# Shaping a nanobody to the helices of a sigma-70 region 2 protein

A phenylalanine near the N terminus, the only one in the site, marks a helical surface that mixes hydrophobic and charged side chains. This surface belongs to our target, an RNA polymerase sigma-70 region 2 domain-containing protein from Rossellomorea. All structures and binding outcomes here come from computation, with nothing measured.

Target sequence: MIFADMESIMRKIYKYCLSLTKSACQAEDLVQETMLKAYNVKSCEPGRILTISFLYTTAKNLFIDEKRRRVTGSVLKCKLLISQRKG

Starting nanobody: QVQLVESGGGLVQAGGSLRLSCAASGFTLDTISLYWYRQAPGKEREWVAAIFFHGGIPEYADSVKGRFTISRDNAKNTVYLQMNSLKPEDTAVYYCYVFGTGSYWGQGTQVTVSA

Here is the predicted structure of the unmutated complex.
């Protein structure tokens, strides 16, 4: 089931991603990559329930993969920083 | 200034179609996933559809699968929700939603489906 309380779930995932990346910009990107991966998994496994624990695990695994890629190039790009603007 | 503006709502008979638009300003939609929600009178807001920033297969609530299609036009910085085979139970205010470190909602557009 796709999230009945999207705001609460997204805030929790963002805080977790922030704890991993130590960067608001990278945390936003990691959240977007996490949700994309989670929906791809659900598309391949329609009976799969997307739990907060699954999202945390997904984010952690993507973060670890991104750390390995930093030697050869990173895919986390700070393209969305709307939360840092007052307007 | 970050802003989302929905449009395209209206009154339509059952079986009809409408296309909703969500125009974004203050950021580009190709960097963020966008979600459609709806809220019927007296009910909680419910998720309808999602489109992701890196592509992938869009996702839909079971109640609208096969009838609604979400798409994005990056040149116009706009996401669309094509709603076909509309039913009276689709009557609601439709909102687009994005998130960063916080949540951003549009003001909503009313869709009314008459029998």
């Amino acid at each position: 089931m796709i999230f009945a309380d999207m705001e609460s779930i997204m805030r929790k995932i963002y805080k977790y991603c922030l704890s991993l990346t130590k960067s608001a910009c990278q945390a936003e990107d990691l959240v977007q990559e996490t949700m994309l991966k989670a929906y791809n998994v659900k598309s391949c496994e329609p009976g799969r329930i997307l739990t907060i624990s699954f999202l945390y695990t997904t984010a952690k695994n993507l973060f670890i993969d991104e750390k390995r890629r930093r030697v050869t190039g990173s895919v986390l790009k700070c393209k969305l920083l709307i939360s840092q603007r007052k307007g | 200034q970050v802003q989302l503006v929905e449009s395209g709502g209206g009154l339509v008979q059952a079986g009809g179609s409408l296309r909703l638009s969500c125009a974004a300003s203050g950021f580009t939609l190709d960097t963020i996933s966008l979600y459609w929600y709806r809220q019927a009178p007296g009910k909680e807001r419910e998720w309808v559809a999602a489109i992701f920033f890196h592509g992938g297969i869009p996702e839909y609530a079971d109640s609208v699968k096969g009838r609604f299609t979400i798409s994005r036009d990056n040149a116009k910085n706009t996401v669309y929700l094509q709603m076909n085979s509309l039913k009276p139970e689709d009557t609601a205010v439709y909102y687009c939603y994005v998130f960063g470190t916080g949540s951003y909602w549009g003001q909503g557009t009313q869709v009314t489906v008459s029998a």

Numbering is sequential along each chain, with no antibody scheme. Each round mutates the template, meaning the best binder so far.

## Round 1: Thr31Ile + Ile57Leu + Phe99Asp + Tyr104Glu

These mutations span all three binding loops (CDRs). The starting nanobody has no reliable placement on the target, so the old residues have no assignable contacts. Were it to take on this set, the predicted result would be a loss of binding. The variant also lacks a dependable pose, leaving the decline unexplained.

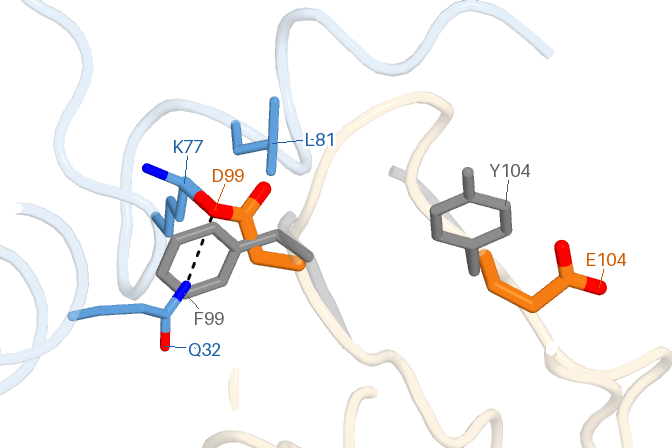
Phe99Asp + Tyr104Glu near target Gln32, Lys77 and Leu81, with old side chains gray, new ones orange and target residues blue. Here and below, any dashes link polar atoms that lie close in one sampled model; the text counts only contacts that most of the models share.

## Round 2: Tyr35Ser + Gly56Pro + Phe99His + Ser103Met

Again all three loops change, with no known contacts to go on. In the model, these mutations appear to compromise binding. Placement remains uncertain, so we cannot single out a cause.

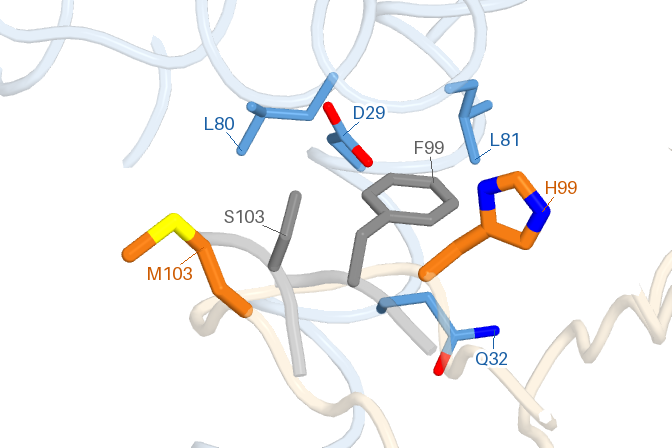
Phe99His + Ser103Met near target Asp29, Gln32, Leu80 and Leu81.

## Round 3: Phe53His + Gly100Arg

Phe53 lies in CDR2 and Gly100 in CDR3, neither with established partners. Given this pair, the model expects improved binding, and the variant becomes the template.

A credible pose emerges. His53 rests against target Gln32, Glu33 and Leu36 and hydrogen-bonds to Glu33, while Arg100 forms a salt bridge with target Glu28. Each supplies a partner for an acidic side chain, which plausibly anchors the loops, though we cannot divide the credit.

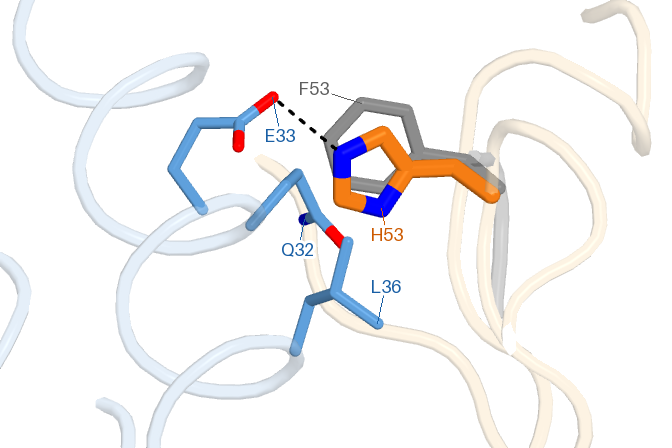
Phe53His with target Gln32, Glu33 and Leu36.

## Round 4: Phe52Tyr

Phe52 in CDR2 lies against target Leu36 and Tyr39. When the added hydroxyl is evaluated for its effect on binding, the prediction is unfavorable. Tyr52 keeps both partners, but the pose shifts and binder Glu59 loses its hydrogen bond to target Ser43. The cost may lie in that rearrangement.

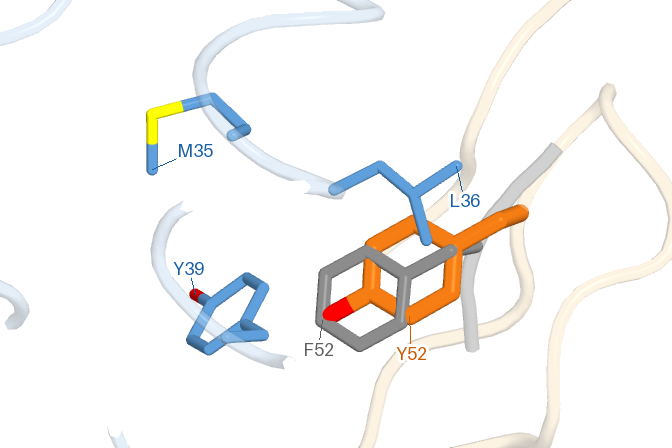
Phe52Tyr with target Met35, Leu36 and Tyr39.

## Round 5: Tyr35Ser + Phe99Leu

Tyr35 in CDR1 contacts target Met6 and Tyr39. Phe99 in CDR3 covers target Met10, Arg11 and Tyr14, with a backbone hydrogen bond to Gln32. The computed verdict is that this pair makes the nanobody bind worse.

It docks differently, with Ser35 just grazing target Gln32 and Leu99 meeting target Tyr14 and Val31. Smaller side chains probably cannot fill the space the rings occupied.

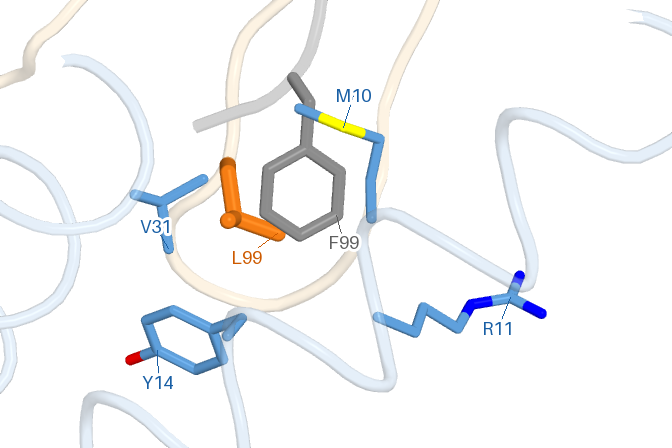
Phe99Leu with target Met10, Arg11, Tyr14 and Val31.

## Round 6: Thr31Arg

Thr31 in CDR1 only brushes target Gln32. Against the template, Thr31Arg is predicted to leave binding about the same, and it is not carried forward. Arginine makes the same faint contact, suggesting a peripheral position.

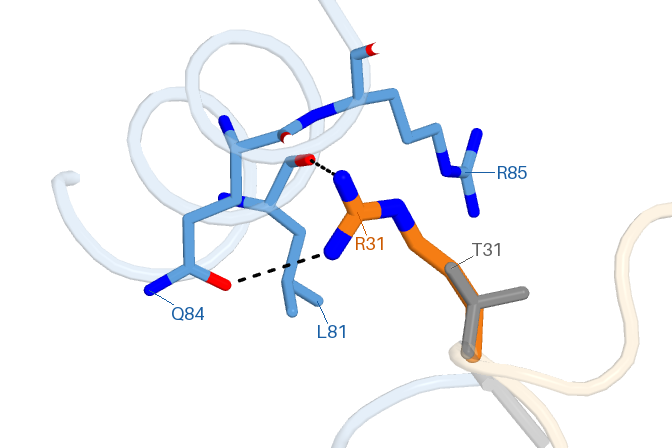
Thr31Arg near target Leu81, Gln84 and Arg85.

## Round 7: His53Lys + Phe99Ile

His53 hydrogen-bonds to target Glu33 while touching Gln32 and Leu36, and Phe99 spans target Met10, Arg11 and Tyr14. Were the binder to adopt both mutations, binding would be expected to weaken. No trustworthy pose remains. Flexible lysine and branched isoleucine may be poor substitutes for flat rings, but either could be responsible.

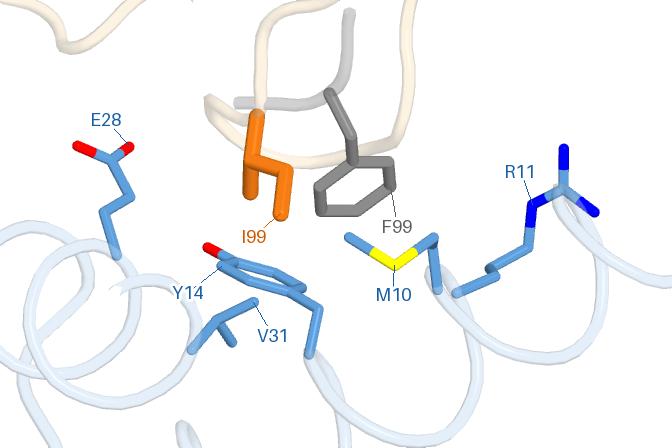
Phe99Ile with target Met10, Arg11, Tyr14, Glu28 and Val31.

## Round 8: Gly56Gln + Tyr97Leu + Thr101Ala + Ser103Thr

Gly56 in CDR2 skims target Leu36. In CDR3, Tyr97 meets target Met6 and Met10, Thr101 meets target Tyr14 and Glu28, and Ser103 meets target Glu7. Computationally, the set appears to impair binding. The pose becomes uncertain, perhaps because trimming Tyr97 and Thr101 removes packing surface.

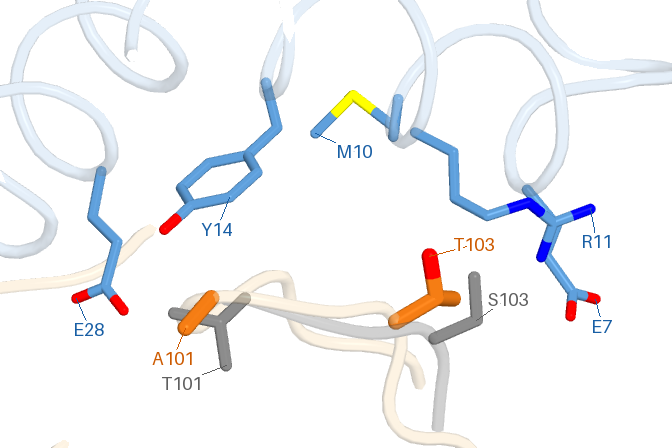
Thr101Ala + Ser103Thr with target Glu7, Met10, Arg11, Tyr14 and Glu28.

## Round 9: Leu29Val + Ile32Leu + Phe52Tyr + His54Lys

In CDR1, Leu29 has no lasting contact and Ile32 grazes target Gln32. In CDR2, Phe52 lies on target Leu36 and Tyr39, and His54 scarcely reaches target Glu33. Given these mutations, the model expects stronger binding, and all four enter the template.

Val29 stays off the interface, Leu32 settles against target Gln32, and Tyr52 adds target Met35. Lys54 forms a salt bridge with target Glu33, and Arg100 now packs against target Glu28. Binder Glu59 again loses target Ser43. Since Phe52Tyr alone was predicted to hurt, its companions probably offset its cost or change its fit. The new charge pair is a plausible contributor, though it is never tested alone.

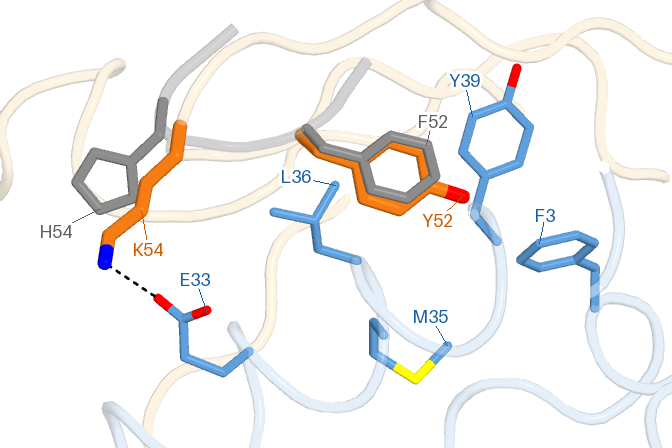
Phe52Tyr + His54Lys with target Phe3, Glu33, Met35, Leu36 and Tyr39.

## Round 10: Tyr35Ser + Ser103Asp

Tyr35 now rests on target Phe3 and Met6, and Ser103 on target Glu7. Evaluated for binding, the pair draws a strongly unfavorable prediction. The model can no longer place the binder reliably. Serine would leave a hydrophobic patch uncovered, and aspartate could repel target Glu7.

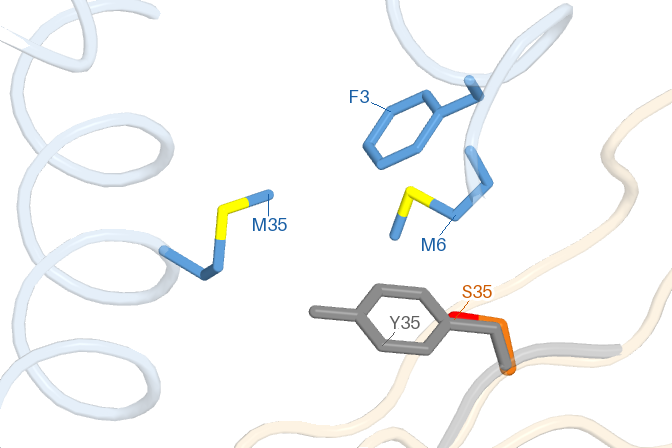
Tyr35Ser, overlaid on the template's pose, with target Phe3, Met6 and Met35.

## Round 11: Thr31Val + Tyr35Trp + Arg100Ser + Thr101Val

Thr31 brushes target Gln32, and Tyr35 covers target Phe3 and Met6. Arg100 and Thr101 both contact target Glu28, with Thr101 also touching Tyr14. The computed verdict is that the set makes the nanobody bind far worse.

Val31 reaches target Leu80, Trp35 trades target Phe3 for Met35, Ser100 hydrogen-bonds to target Glu28, and Val101 keeps the old partners. Losing the Phe3 contact or the positive charge beside Glu28 could explain the drop.

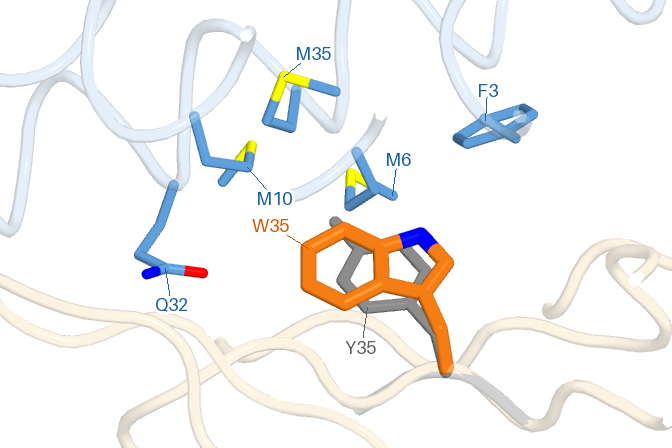
Tyr35Trp with target Phe3, Met6, Met10, Gln32 and Met35.

## Round 12: Tyr52Arg

Tyr52 sits against target Met35, Leu36 and Tyr39. Relative to the template, Tyr52Arg is predicted to give a much poorer binder.

Arg52 keeps target Leu36 and forms a salt bridge with Glu33, but the pose moves. Binder Tyr35 leaves target Phe3 and Met6 for Leu36 and the Gln32 backbone, while binder Ser33 replaces Leu32 in packing against target Gln32. A new salt bridge apparently cannot repay the lost aromatic packing.

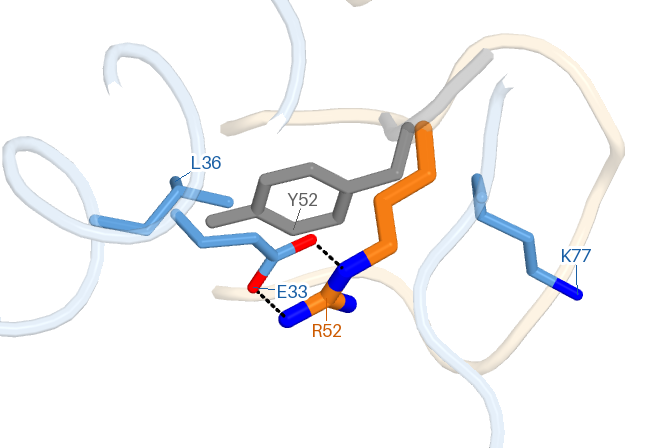
Tyr52Arg with target Glu33, Leu36 and Lys77.

## Round 13: Tyr52Asn + Ser103Phe

Tyr52 covers target Met35, Leu36 and Tyr39, while Ser103 adjoins target Glu7. Were the binder to take on this pair, the predicted loss of binding would be large. No dependable pose survives. Asparagine is probably too small and polar for the hydrophobic patch, and phenylalanine may crowd target Glu7.

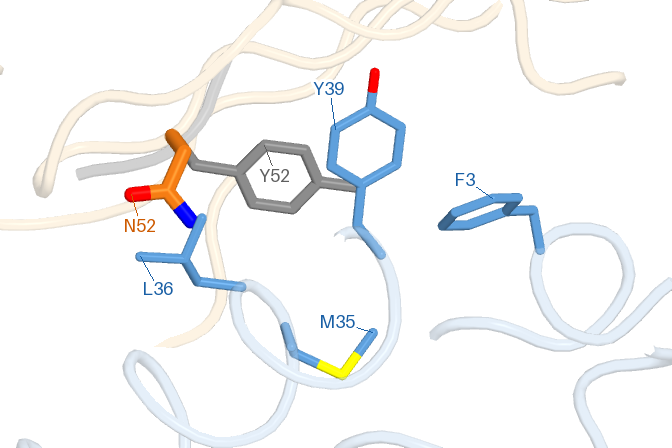
Tyr52Asn, overlaid on the template's pose, with target Phe3, Met35, Leu36 and Tyr39.

## Round 14: Ser33Gln

Ser33 in CDR1 makes a backbone hydrogen bond to target Gln32. In the model, Ser33Gln appears to compromise binding severely. Yet the glutamine keeps that bond, packs against target Gln32 and hydrogen-bonds to its backbone. The contacts do not explain the outcome, although the longer side chain may be hard to accommodate.

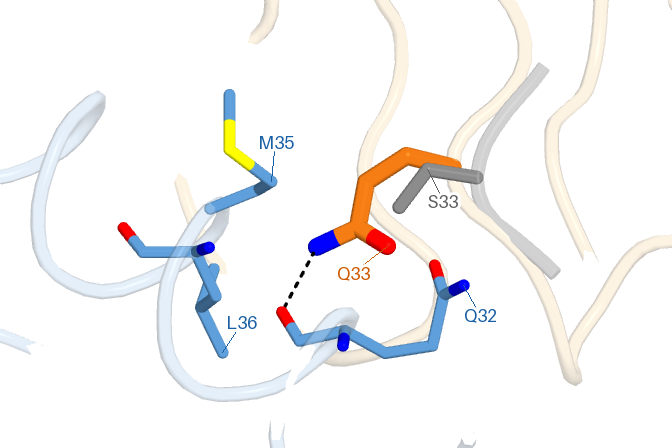
Ser33Gln with target Gln32, Met35 and Leu36.

## Round 15: Gly55Asp + Pro58Ile

In CDR2, Gly55 lightly touches target Leu36, and the backbone of Pro58 hydrogen-bonds to target Tyr39. Given both mutations, the model expects greatly diminished binding. Neither new residue holds a contact, and the binder's framework Tyr37 stops packing on target Phe3. Glycine and proline have unusual backbone preferences, so replacing them may reshape the loop.

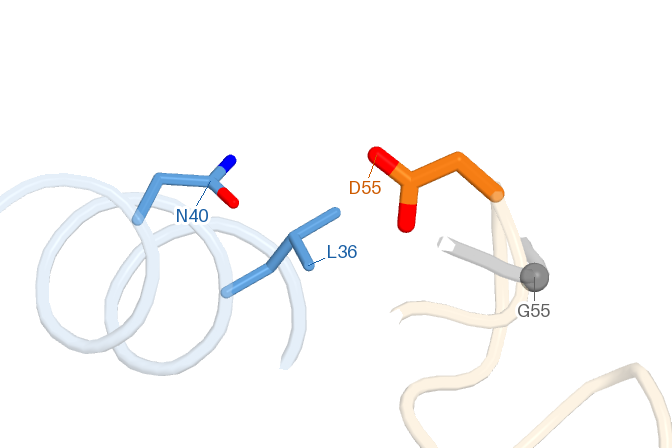
Gly55Asp with target Leu36 and Asn40.

## Round 16: Leu32Gln + Glu59Tyr + Tyr97Phe + Ser103Arg

Leu32 contacts target Gln32, Tyr97 target Met6, and Ser103 target Glu7. Glu59 in CDR2 lies against target Phe3 and Tyr39 and forms a salt bridge with Lys42. Assessed for binding, this set receives a very unfavorable prediction. The pose becomes unreliable. Removing the charge that pairs with target Lys42 is one possible cause among several.

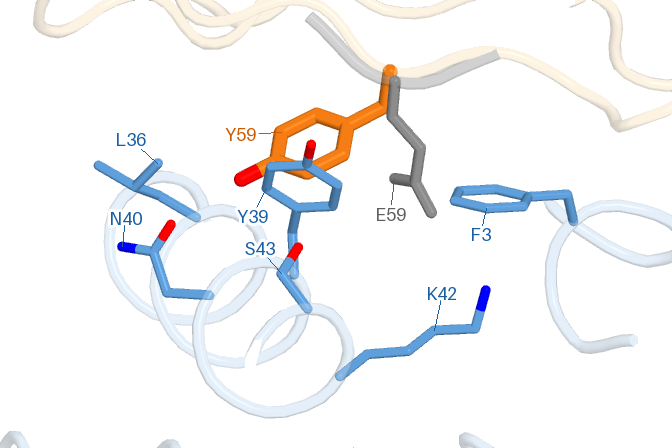
Glu59Tyr, overlaid on the template's pose, with target Phe3, Tyr39, Lys42 and Ser43.

## Round 17: Tyr35Phe + Phe99Tyr

Tyr35 contacts target Phe3 and Met6. Phe99 nestles among target Met10, Arg11, Tyr14 and Val31, its backbone bonded to Gln32. The computed verdict is that this exchange makes the nanobody bind much worse. Although both rings remain, the binder cannot be placed with confidence. A hydroxyl may be needed at position 35, unwelcome at position 99, or both.

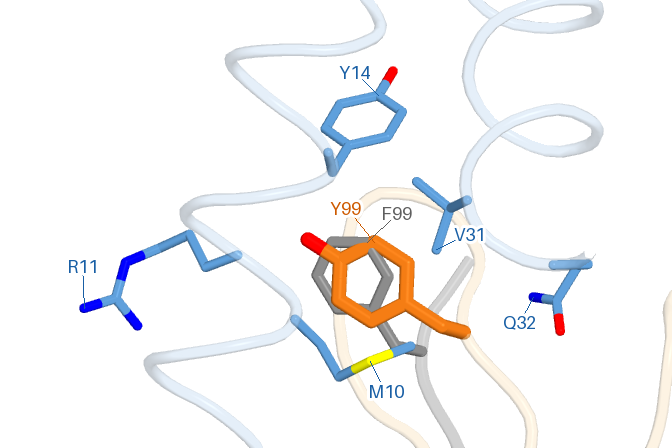
Phe99Tyr with target Met10, Arg11, Tyr14, Val31 and Gln32.

## Round 18: Gly56Asp

Gly56 in CDR2 has no persistent target contact in this template. Against it, Gly56Asp is predicted to give a better binder, and the mutation is kept.

Asp56 also stays clear of the target, but binder Lys54 gains packing on target Leu36, and binder Ile57 on target Tyr39. The benefit is probably indirect, with aspartate favoring a loop shape that presents its neighbors well.

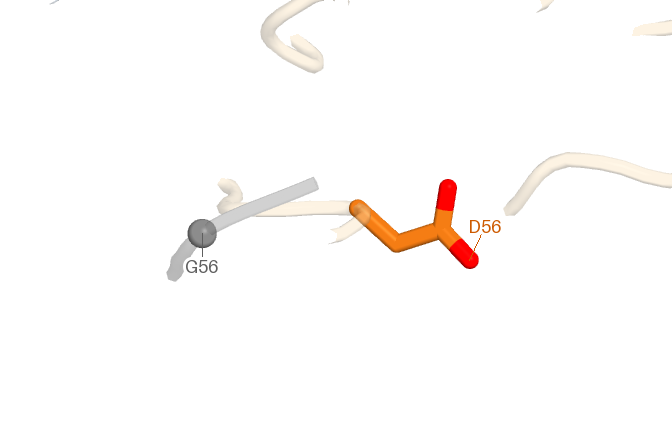
Gly56Asp, with no target residue near enough to be drawn.

## The resulting design

The best design carries Leu29Val + Ile32Leu + Phe52Tyr + Phe53His + His54Lys + Gly56Asp + Gly100Arg. It has a confidently modelled interface and is predicted to bind far better than the start.

Final sequence: QVQLVESGGGLVQAGGSLRLSCAASGFTVDTLSLYWYRQAPGKEREWVAAIYHKGDIPEYADSVKGRFTISRDNAKNTVYLQMNSLKPEDTAVYYCYVFRTGSYWGQGTQVTVSA

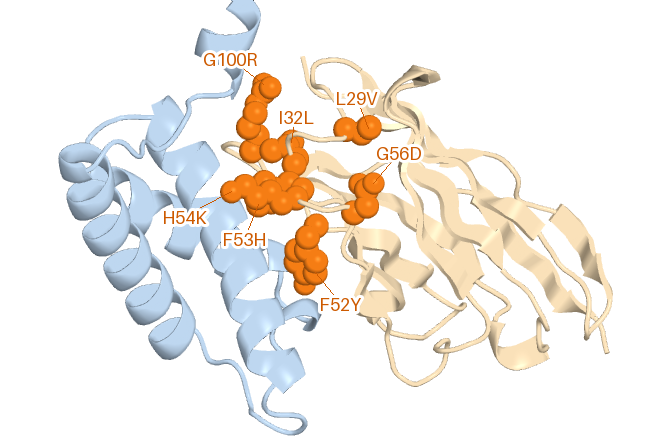
The final complex, with the target pale blue, the binder pale orange and side chains that differ from the start as orange spheres.

## What this target wants from a binder

The predictions favor aromatic cover for the target's hydrophobic patches. Binder Tyr35, Tyr37 and Trp47 surround target Phe3, and binder Tyr35 and Tyr97 cover target Met6. Binder Tyr52 lies on target Met35, Leu36 and Tyr39, while binder Phe99 fits against target Met10, Arg11 and Tyr14.

Around these rings, the models favor complementary polar groups: binder His53 and Lys54 at target Glu33, Arg100 beside target Glu28, Glu59 at target Lys42, and Trp105 hydrogen-bonded to target Glu7. The binder's backbone also contributes, bonding to target Gln32 at positions 33 and 99 and to target Tyr39 at Pro58. Aspartate at binder position 56 appears to help without touching the target.

The predictions argue against replacing the binder's ring at 52 with arginine or lengthening Ser33 to glutamine. They also discourage altering Tyr35, Phe99, Ser103 or the Gly55 and Pro58 pair, though that evidence comes only from combined mutations. Above all, they disfavor gaining a polar contact at the expense of the aromatic packing that appears to hold the pose.